Antibody variants against a FeoA-like domain

An arginine on a target loop, held between two acidic side chains and a tyrosine of the starting antibody, was the most distinctive residue of this site. The target was a ferrous iron transporter FeoA-like domain-containing protein from the Terrabacteria group.

Target sequence: MDMTLQDIKPGQVCVITEIRCDNLRKRIIDMGLTTGTTVAVKKLAPLGDPMEIIVRGYLLTLRKTEARHIEVVRKEAGA

Starting antibody Fv: VH: QVQLVQSGAEVKKPGASVKVSCKASGYNFAMFGMHWVRQAPGQGLEWMGYIITLTDLIKYNEKFRGKATMTSDTSASTAYMELSSLRSDDTAVYYCARSGIQFNEFDYWGQGTTVTVSS VL: DIVMTQSPSTLSASVGDRVTITCKASQDIQEYLAWYQQKPGKAPKLLISDASTLQSGVPSRFSGSGSGTEFTLTISSLQPDDFATYFCQQAHETPPTFGQGTKLEIK

This is the structural model for those sequences.
Amino acid sequence: MDMTLQDIKPGQVCVITEIRCDNLRKRIIDMGLTTGTTVAVKKLAPLGDPMEIIVRGYLLTLRKTEARHIEVVRKEAGA
Amino acid sequence: QVQLVQSGAEVKKPGASVKVSCKASGYNFAMFGMHWVRQAPGQGLEWMGYIITLTDLIKYNEKFRGKATMTSDTSASTAYMELSSLRSDDTAVYYCARSGIQFNEFDYWGQGTTVTVSS
Amino acid sequence: DIVMTQSPSTLSASVGDRVTITCKASQDIQEYLAWYQQKPGKAPKLLISDASTLQSGVPSRFSGSGSGTEFTLTISSLQPDDFATYFCQQAHETPPTFGQGTKLEIK
């Protein structure tokens, strides 16, 4: 499965399933983006990067270079 | 018109404690992290930790673990930092600073609270 | 912890001069660097985020550049209002850490 947070569109919600190891792992965890965390994508900048997300009740921007390392499953409405 | 207003200056003796407040206005307090940064006289800036009110997520710089206690009151849009067991080297200006939507960047700062510890 | 080292510690310059302040990180922080201005008795003010992005309301004479471990802040034509101490700060990871500061003195 290769869906990452960068693939999630504005208005969609996802759950983090895995963070792939690299030099950004500590930063991603420090941001509160850990396995099992729900993330909502609020909007994208005009060029699609960065994205505005809501995580743990607060707003952050997230770059594609960060988001591509965060594996997710999209959360379906009305399940 | 984001504004952070801190409590007034404090003069304390060694061994006492102090609680500094930081009242936020002009934004949704719960949607942003609040950080604390200190500046000793004539010195640089030192990050102490942050608190995010909705999740009770608190992270301390290890240097200040046990010295500082961060809390918040979302209904009052106010963050607090308590310093315990004060020593003379705790003399500094203590700032609250909001993390904007850019993680670990501080887009608005309180005016600072001077804490002076002297015998 | 990531150590941020600024140079010079003190810089004297005249109105109209071009000044450059450098900041070096002890490890790769990519572009996660902020610059702050602090005037005596005041809180720091964010000037530049992400190494090069000017904050709203910051004069265009300020610019930032760099990535990885070396970064610069440039004031293209120094004004009297620019007398201050300048700090860099890595925003890559916790604890976010600051350079020791550069005091800019205007002759």

All structures and changes in binding described here were predicted by computer, and none was measured at the bench. Residues are numbered sequentially along each chain, not by an antibody scheme.

1. The first variant carried heavy-chain Ala30→Thr/Phe32→Met/Ile101→Tyr. Ala30 had grazed target Gly57, Phe32 had brushed target Tyr58 and Leu59, and Ile101 had rested against target Glu52, Leu59, Leu60 and Thr61. The combination was predicted to be neutral, so the starting design stayed. Tyr101 kept the backbone hydrogen bonds to Thr61, which may have mattered more than its lost packing against Glu52 and Leu60.

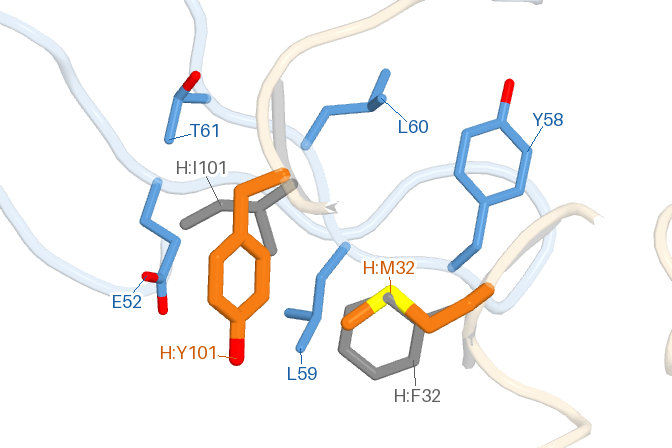
Heavy-chain Ile101→Tyr/Phe32→Met (old side chains gray, new orange) with target Glu52 and Tyr58 through Thr61 (blue). Dashes in these pictures mark polar contacts in a single prediction; the text counts only contacts that most of the models share.

2. Heavy-chain Ile52→Phe/Leu54→Asp changed residues lying against target Tyr58 and Gly57, respectively. The modelled interface improved, making this the best design so far. Phe52 still met Tyr58, while Asp54 left Gly57 and only brushed Tyr58. Aromatic packing or a more polar loop edge could have helped, but the two were not separated.

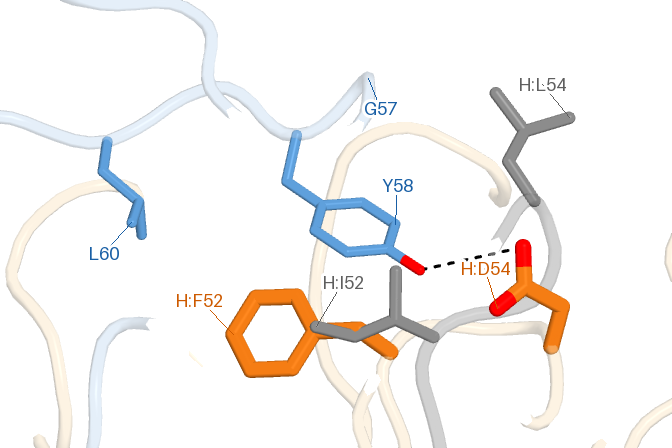
Heavy-chain Ile52→Phe/Leu54→Asp with target Gly57, Tyr58 and Leu60.

3. Heavy-chain Phe52→Val/Phe103→Val came with light-chain Asp50→Trp. Phe52 had contacted target Tyr58, Phe103 had covered target Asp30 and Met31, and Asp50 had formed a salt bridge with target Arg63. The set was predicted to be strongly deleterious and was dropped. No reliable binding arrangement emerged, plausibly because two rings and a charge pair disappeared together.

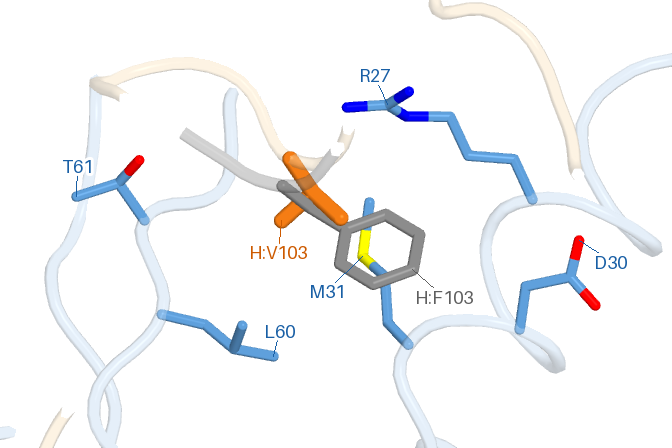
Heavy-chain Phe103→Val with target Asp30, Met31 and Leu60.

4. Heavy-chain Leu57→Ile was paired with light-chain His92→Asp. Leu57 had leaned on target Gly32 and Tyr58, while His92 had hydrogen-bonded to the backbone of target Asn23 and, through its own backbone, to target Arg27. The modelled interface deteriorated sharply, and neither replacement was kept. The antibody's placement became too uncertain to assign contacts or blame.

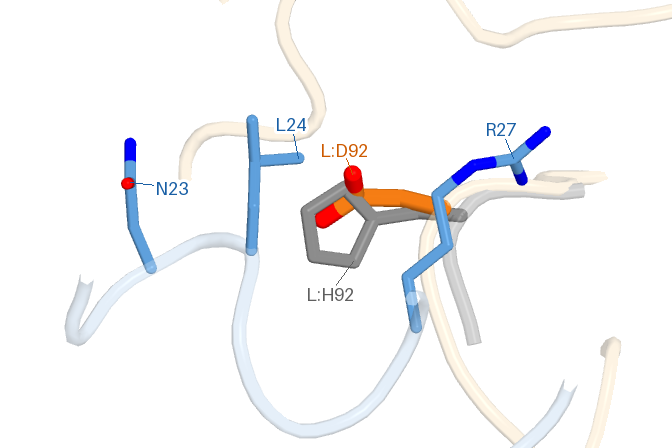
Light-chain His92→Asp, overlaid on the earlier pose, with target Asn23, Leu24 and Arg27.

5. Heavy-chain Leu57→Ile was then made alone, at the same contact with target Gly32 and Tyr58. It too was predicted to be strongly deleterious and was discarded, having sufficed to leave the complex ill-defined. Isoleucine branches closer to the backbone than leucine and may have crowded the loop, though no contacts were available to confirm this.

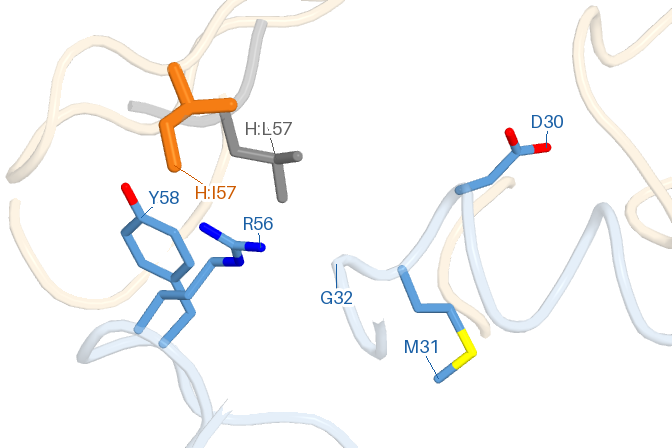
Heavy-chain Leu57→Ile, overlaid on the earlier pose, with target Gly32 and Tyr58.

6. Heavy-chain Met31→Tyr/Phe103→Asp accompanied light-chain Thr94→Asp. Heavy-chain Met31 had shared a backbone hydrogen bond with target Leu59, Phe103 had sat against target Asp30 and Met31, and Thr94 had hydrogen-bonded to target Lys26 and Asp30. The modelled interface deteriorated greatly, and the variant was set aside. Its contacts could not be trusted, but two new carboxylates near target Asp30 would probably be repelled.

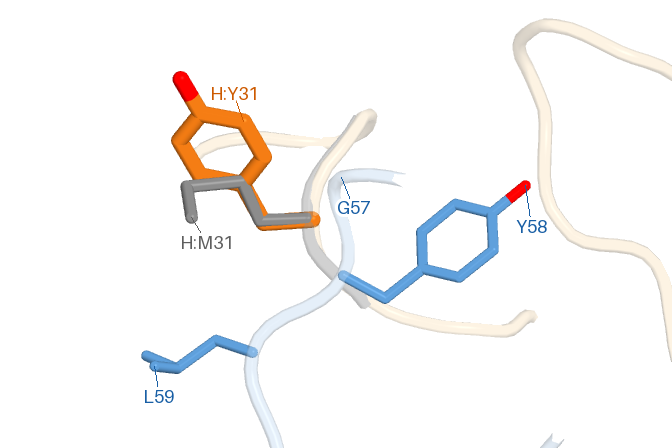
Heavy-chain Met31→Tyr, overlaid on the earlier pose, with target Gly57, Tyr58 and Leu59.

7. Heavy-chain Asp54→Leu and light-chain Gln30→Glu altered glancing contacts, the first with target Tyr58 and the second with target Asn23 and Leu24. Predicted to be strongly deleterious, the pair was not retained. No dependable complex resulted, and such faint original contacts did not explain so large an effect.

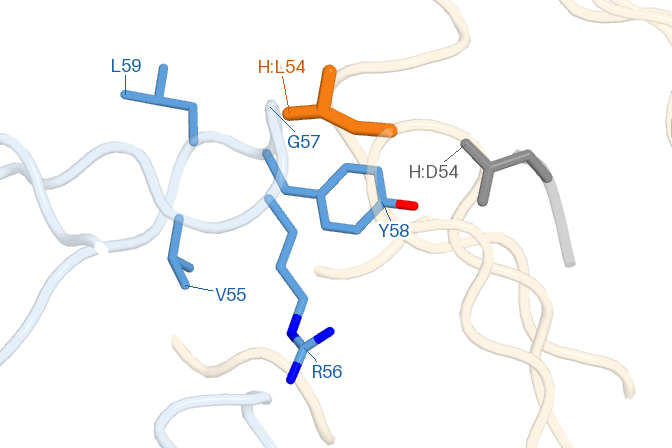
Heavy-chain Asp54→Leu, overlaid on the earlier pose, with target Arg56, Gly57 and Tyr58.

8. Heavy-chain Phe103→His exchanged the ring lying over target Asp30 and Met31. The modelled interface deteriorated severely, so phenylalanine stayed. The antibody could no longer be placed with confidence, suggesting that a smaller, more polar ring was a poor partner for the target's methionine.

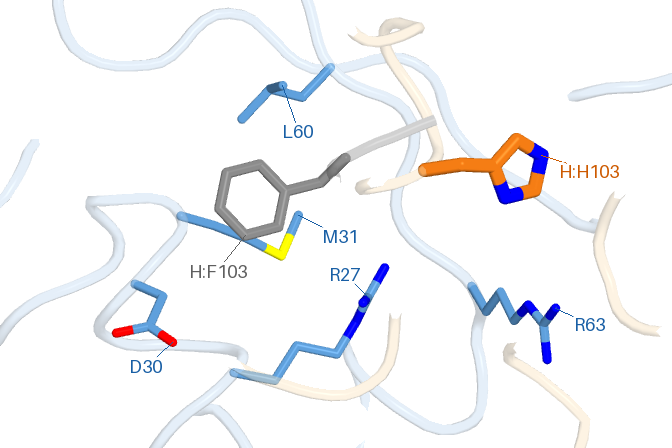
Heavy-chain Phe103→His, overlaid on the earlier pose, with target Asp30, Met31 and Leu60.

9. Heavy-chain Phe52→Ile/Asp54→Leu restored the starting residues near target Tyr58, while light-chain His92→Tyr changed the partner of target Asn23 and Arg27. This was predicted to be deleterious and was not carried forward. Tyr92 kept both hydrogen bonds and added packing against target Leu24, and Leu54 returned to target Gly57. Undoing the earlier heavy-chain pair was the simplest explanation, although tyrosine may have contributed.

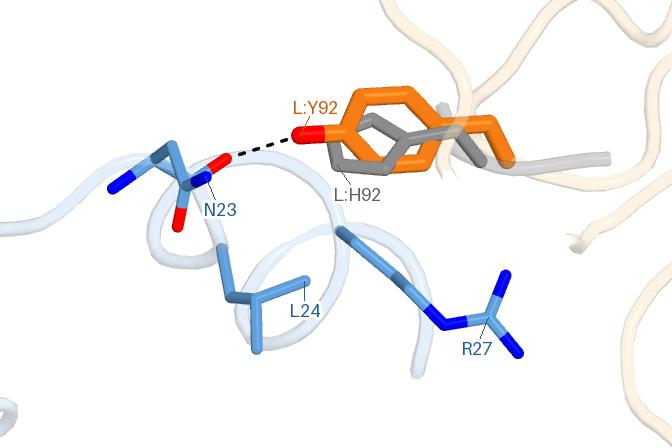
Light-chain His92→Tyr with target Asn23, Leu24 and Arg27.

10. Light-chain Glu31→Asp shortened a side chain that had formed a salt bridge with target Arg63. The replacement was predicted to be beneficial and entered the best design so far. The bridge persisted, so no new contact explained the gain. The shorter acid perhaps gave up less flexibility in holding the arginine.

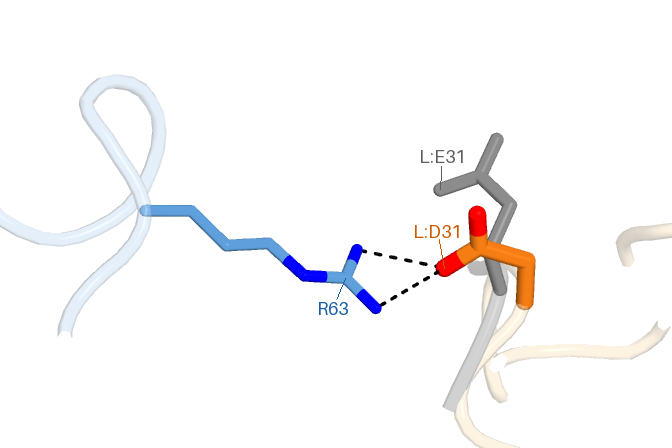
Light-chain Glu31→Asp with target Arg63.

11. Light-chain His92→Met replaced the histidine bonded to target Asn23 and Arg27. The modelled interface held steady, and the best design so far was unchanged. Met92 lost the Asn23 bond but kept its backbone bond to Arg27, and heavy-chain Met31 gained contact with target Ile54. The Asn23 bond therefore seemed dispensable.

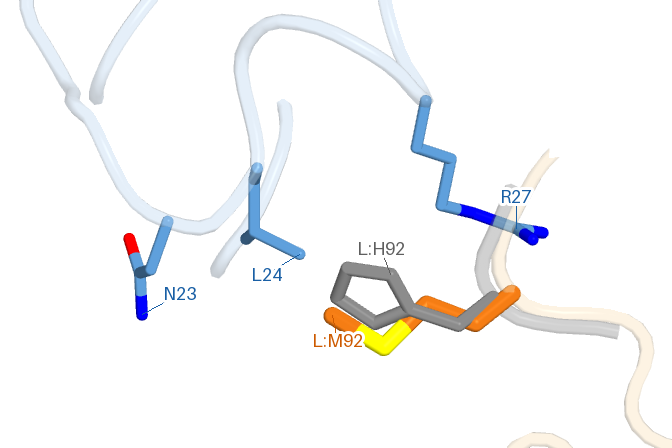
Light-chain His92→Met with target Asn23, Leu24 and Arg27.

12. Light-chain His92→Met returned alongside heavy-chain Tyr50→His/Leu57→Asn. Tyr50 had hydrogen-bonded to the backbone of target Asp30, and Leu57 had pressed against target Gly32 and Tyr58. The modelled interface improved, and all three were carried forward. His50 made no lasting contact, Asn57 only skimmed Tyr58, and Met92 kept the backbone bond to target Arg27. Heavy-chain Lys59 no longer sat near target Lys26, possibly easing repulsion, although light-chain contacts with target Leu24 and Lys26 were also lost. Since Met92 alone had been neutral, the gain probably required at least one heavy-chain replacement.

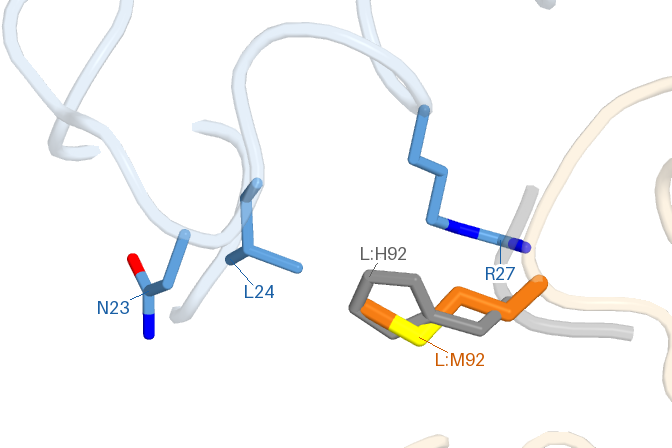
Light-chain His92→Met beside target Asn23, Leu24 and Arg27.

13. Heavy-chain Met31→Tyr/Phe52→Ile changed the residues against target Leu59 and Tyr58, respectively. The pair was predicted to be neutral and was not adopted. Both packing contacts survived, as did the backbone hydrogen bond to Leu59, suggesting that these positions accepted more than one bulky side chain.

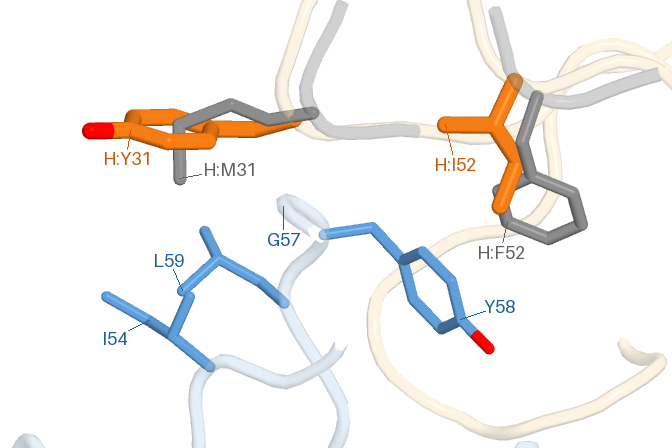
Heavy-chain Met31→Tyr/Phe52→Ile with target Ile54, Gly57, Tyr58 and Leu59.

14. Heavy-chain Phe32→Tyr added a hydroxyl to a ring that had just reached target Tyr58 and Leu59. The modelled interface neither improved nor deteriorated appreciably, and phenylalanine remained. Tyr32 settled against Leu59 and heavy-chain Ile101 regained target Glu52, but this extra packing apparently added little.

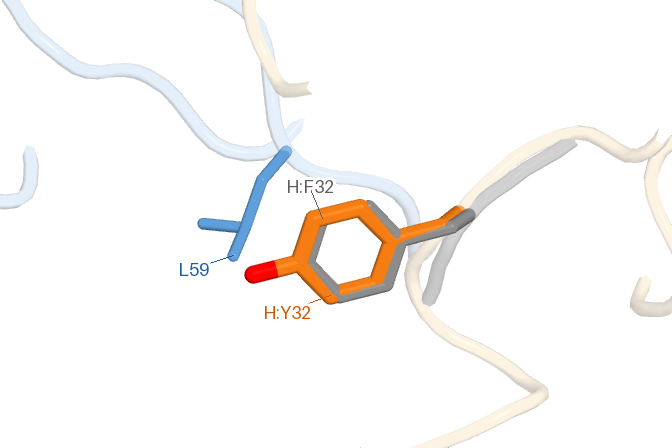
Heavy-chain Phe32→Tyr with target Leu59.

15. Heavy-chain Asn57→His enlarged a residue that had skimmed target Tyr58. Its predicted effect was neutral, so asparagine was kept. His57 touched target Asp30, Gly32 and Tyr58, probably too lightly to matter.

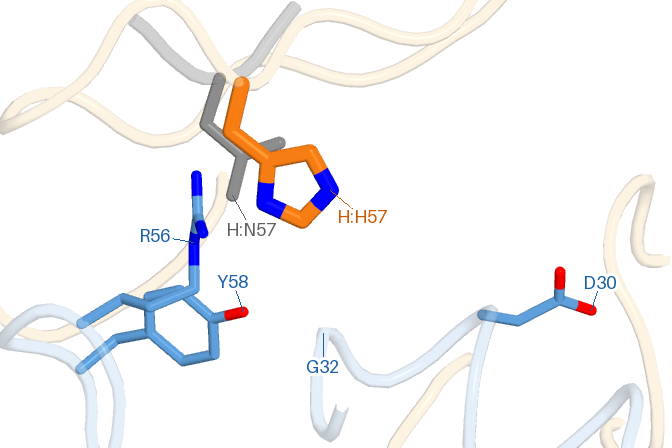
Heavy-chain Asn57→His with target Asp30, Gly32, Arg56 and Tyr58.

16. Heavy-chain Phe52→Tyr and light-chain Asp31→Ser changed the ring against target Tyr58 and an acid paired with target Arg63. Together they were predicted to be neutral, and neither was retained. Tyr52 maintained the packing, Ser31 hydrogen-bonded to Arg63, and light-chain Tyr32 lost its packing against target Glu66. A hydrogen bond may have sufficed because light-chain Asp50 still supplied a negative charge.

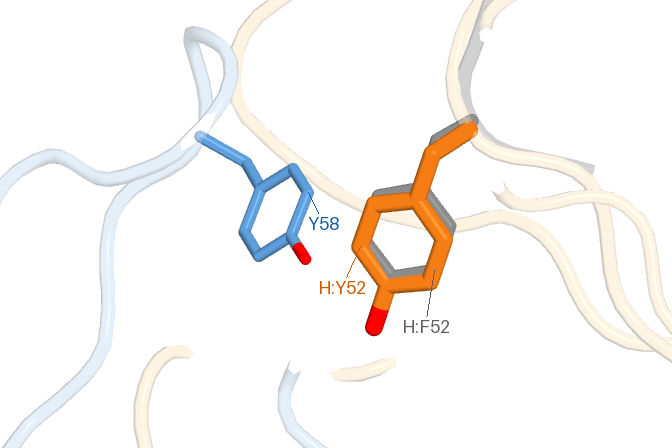
Heavy-chain Phe52→Tyr with target Tyr58.

Variant 12 was the best overall, with a confidently modelled interface that ranked far above the start. It carried heavy-chain Tyr50→His/Ile52→Phe/Leu54→Asp/Leu57→Asn and light-chain Glu31→Asp/His92→Met.

Final sequence: VH: QVQLVQSGAEVKKPGASVKVSCKASGYNFAMFGMHWVRQAPGQGLEWMGHIFTDTDNIKYNEKFRGKATMTSDTSASTAYMELSSLRSDDTAVYYCARSGIQFNEFDYWGQGTTVTVSS VL: DIVMTQSPSTLSASVGDRVTITCKASQDIQDYLAWYQQKPGKAPKLLISDASTLQSGVPSRFSGSGSGTEFTLTISSLQPDDFATYFCQQAMETPPTFGQGTKLEIK

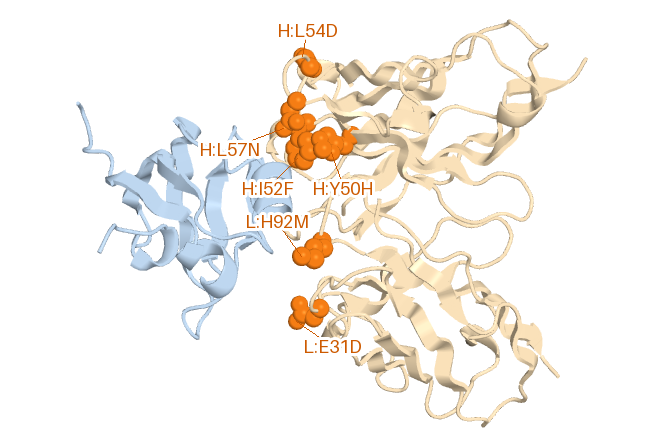
The final complex, with the target pale blue, the antibody pale orange and side chains that differ from the start as orange spheres.

The predictions favor a binder that grips the target's strand through backbone hydrogen bonds, from heavy-chain positions 31 and 101 to target Leu59 and Thr61, with bulky side chains packing alongside. They favor phenylalanine at heavy-chain 103 over target Asp30, Met31 and Leu60, and an aromatic residue or isoleucine at heavy-chain 52 against target Tyr58. Polar residues at heavy-chain 54 and 57 belonged to the better designs, though neither gain was isolated.

On the light-chain side, the predictions favor surrounding target Arg63 with Tyr32, Asp50 and a short polar residue at 31, where aspartate outranked glutamate. The backbone at light-chain 91, 92 and 94 held target Lys26, Arg27 and Asp30 in the helix. The clearest replacements to avoid for predicted binding are histidine at heavy-chain 103 and isoleucine at heavy-chain 57. Evidence from combined replacements also argues against small residues at heavy-chain 103, new acids near target Asp30 and loss of light-chain Asp50.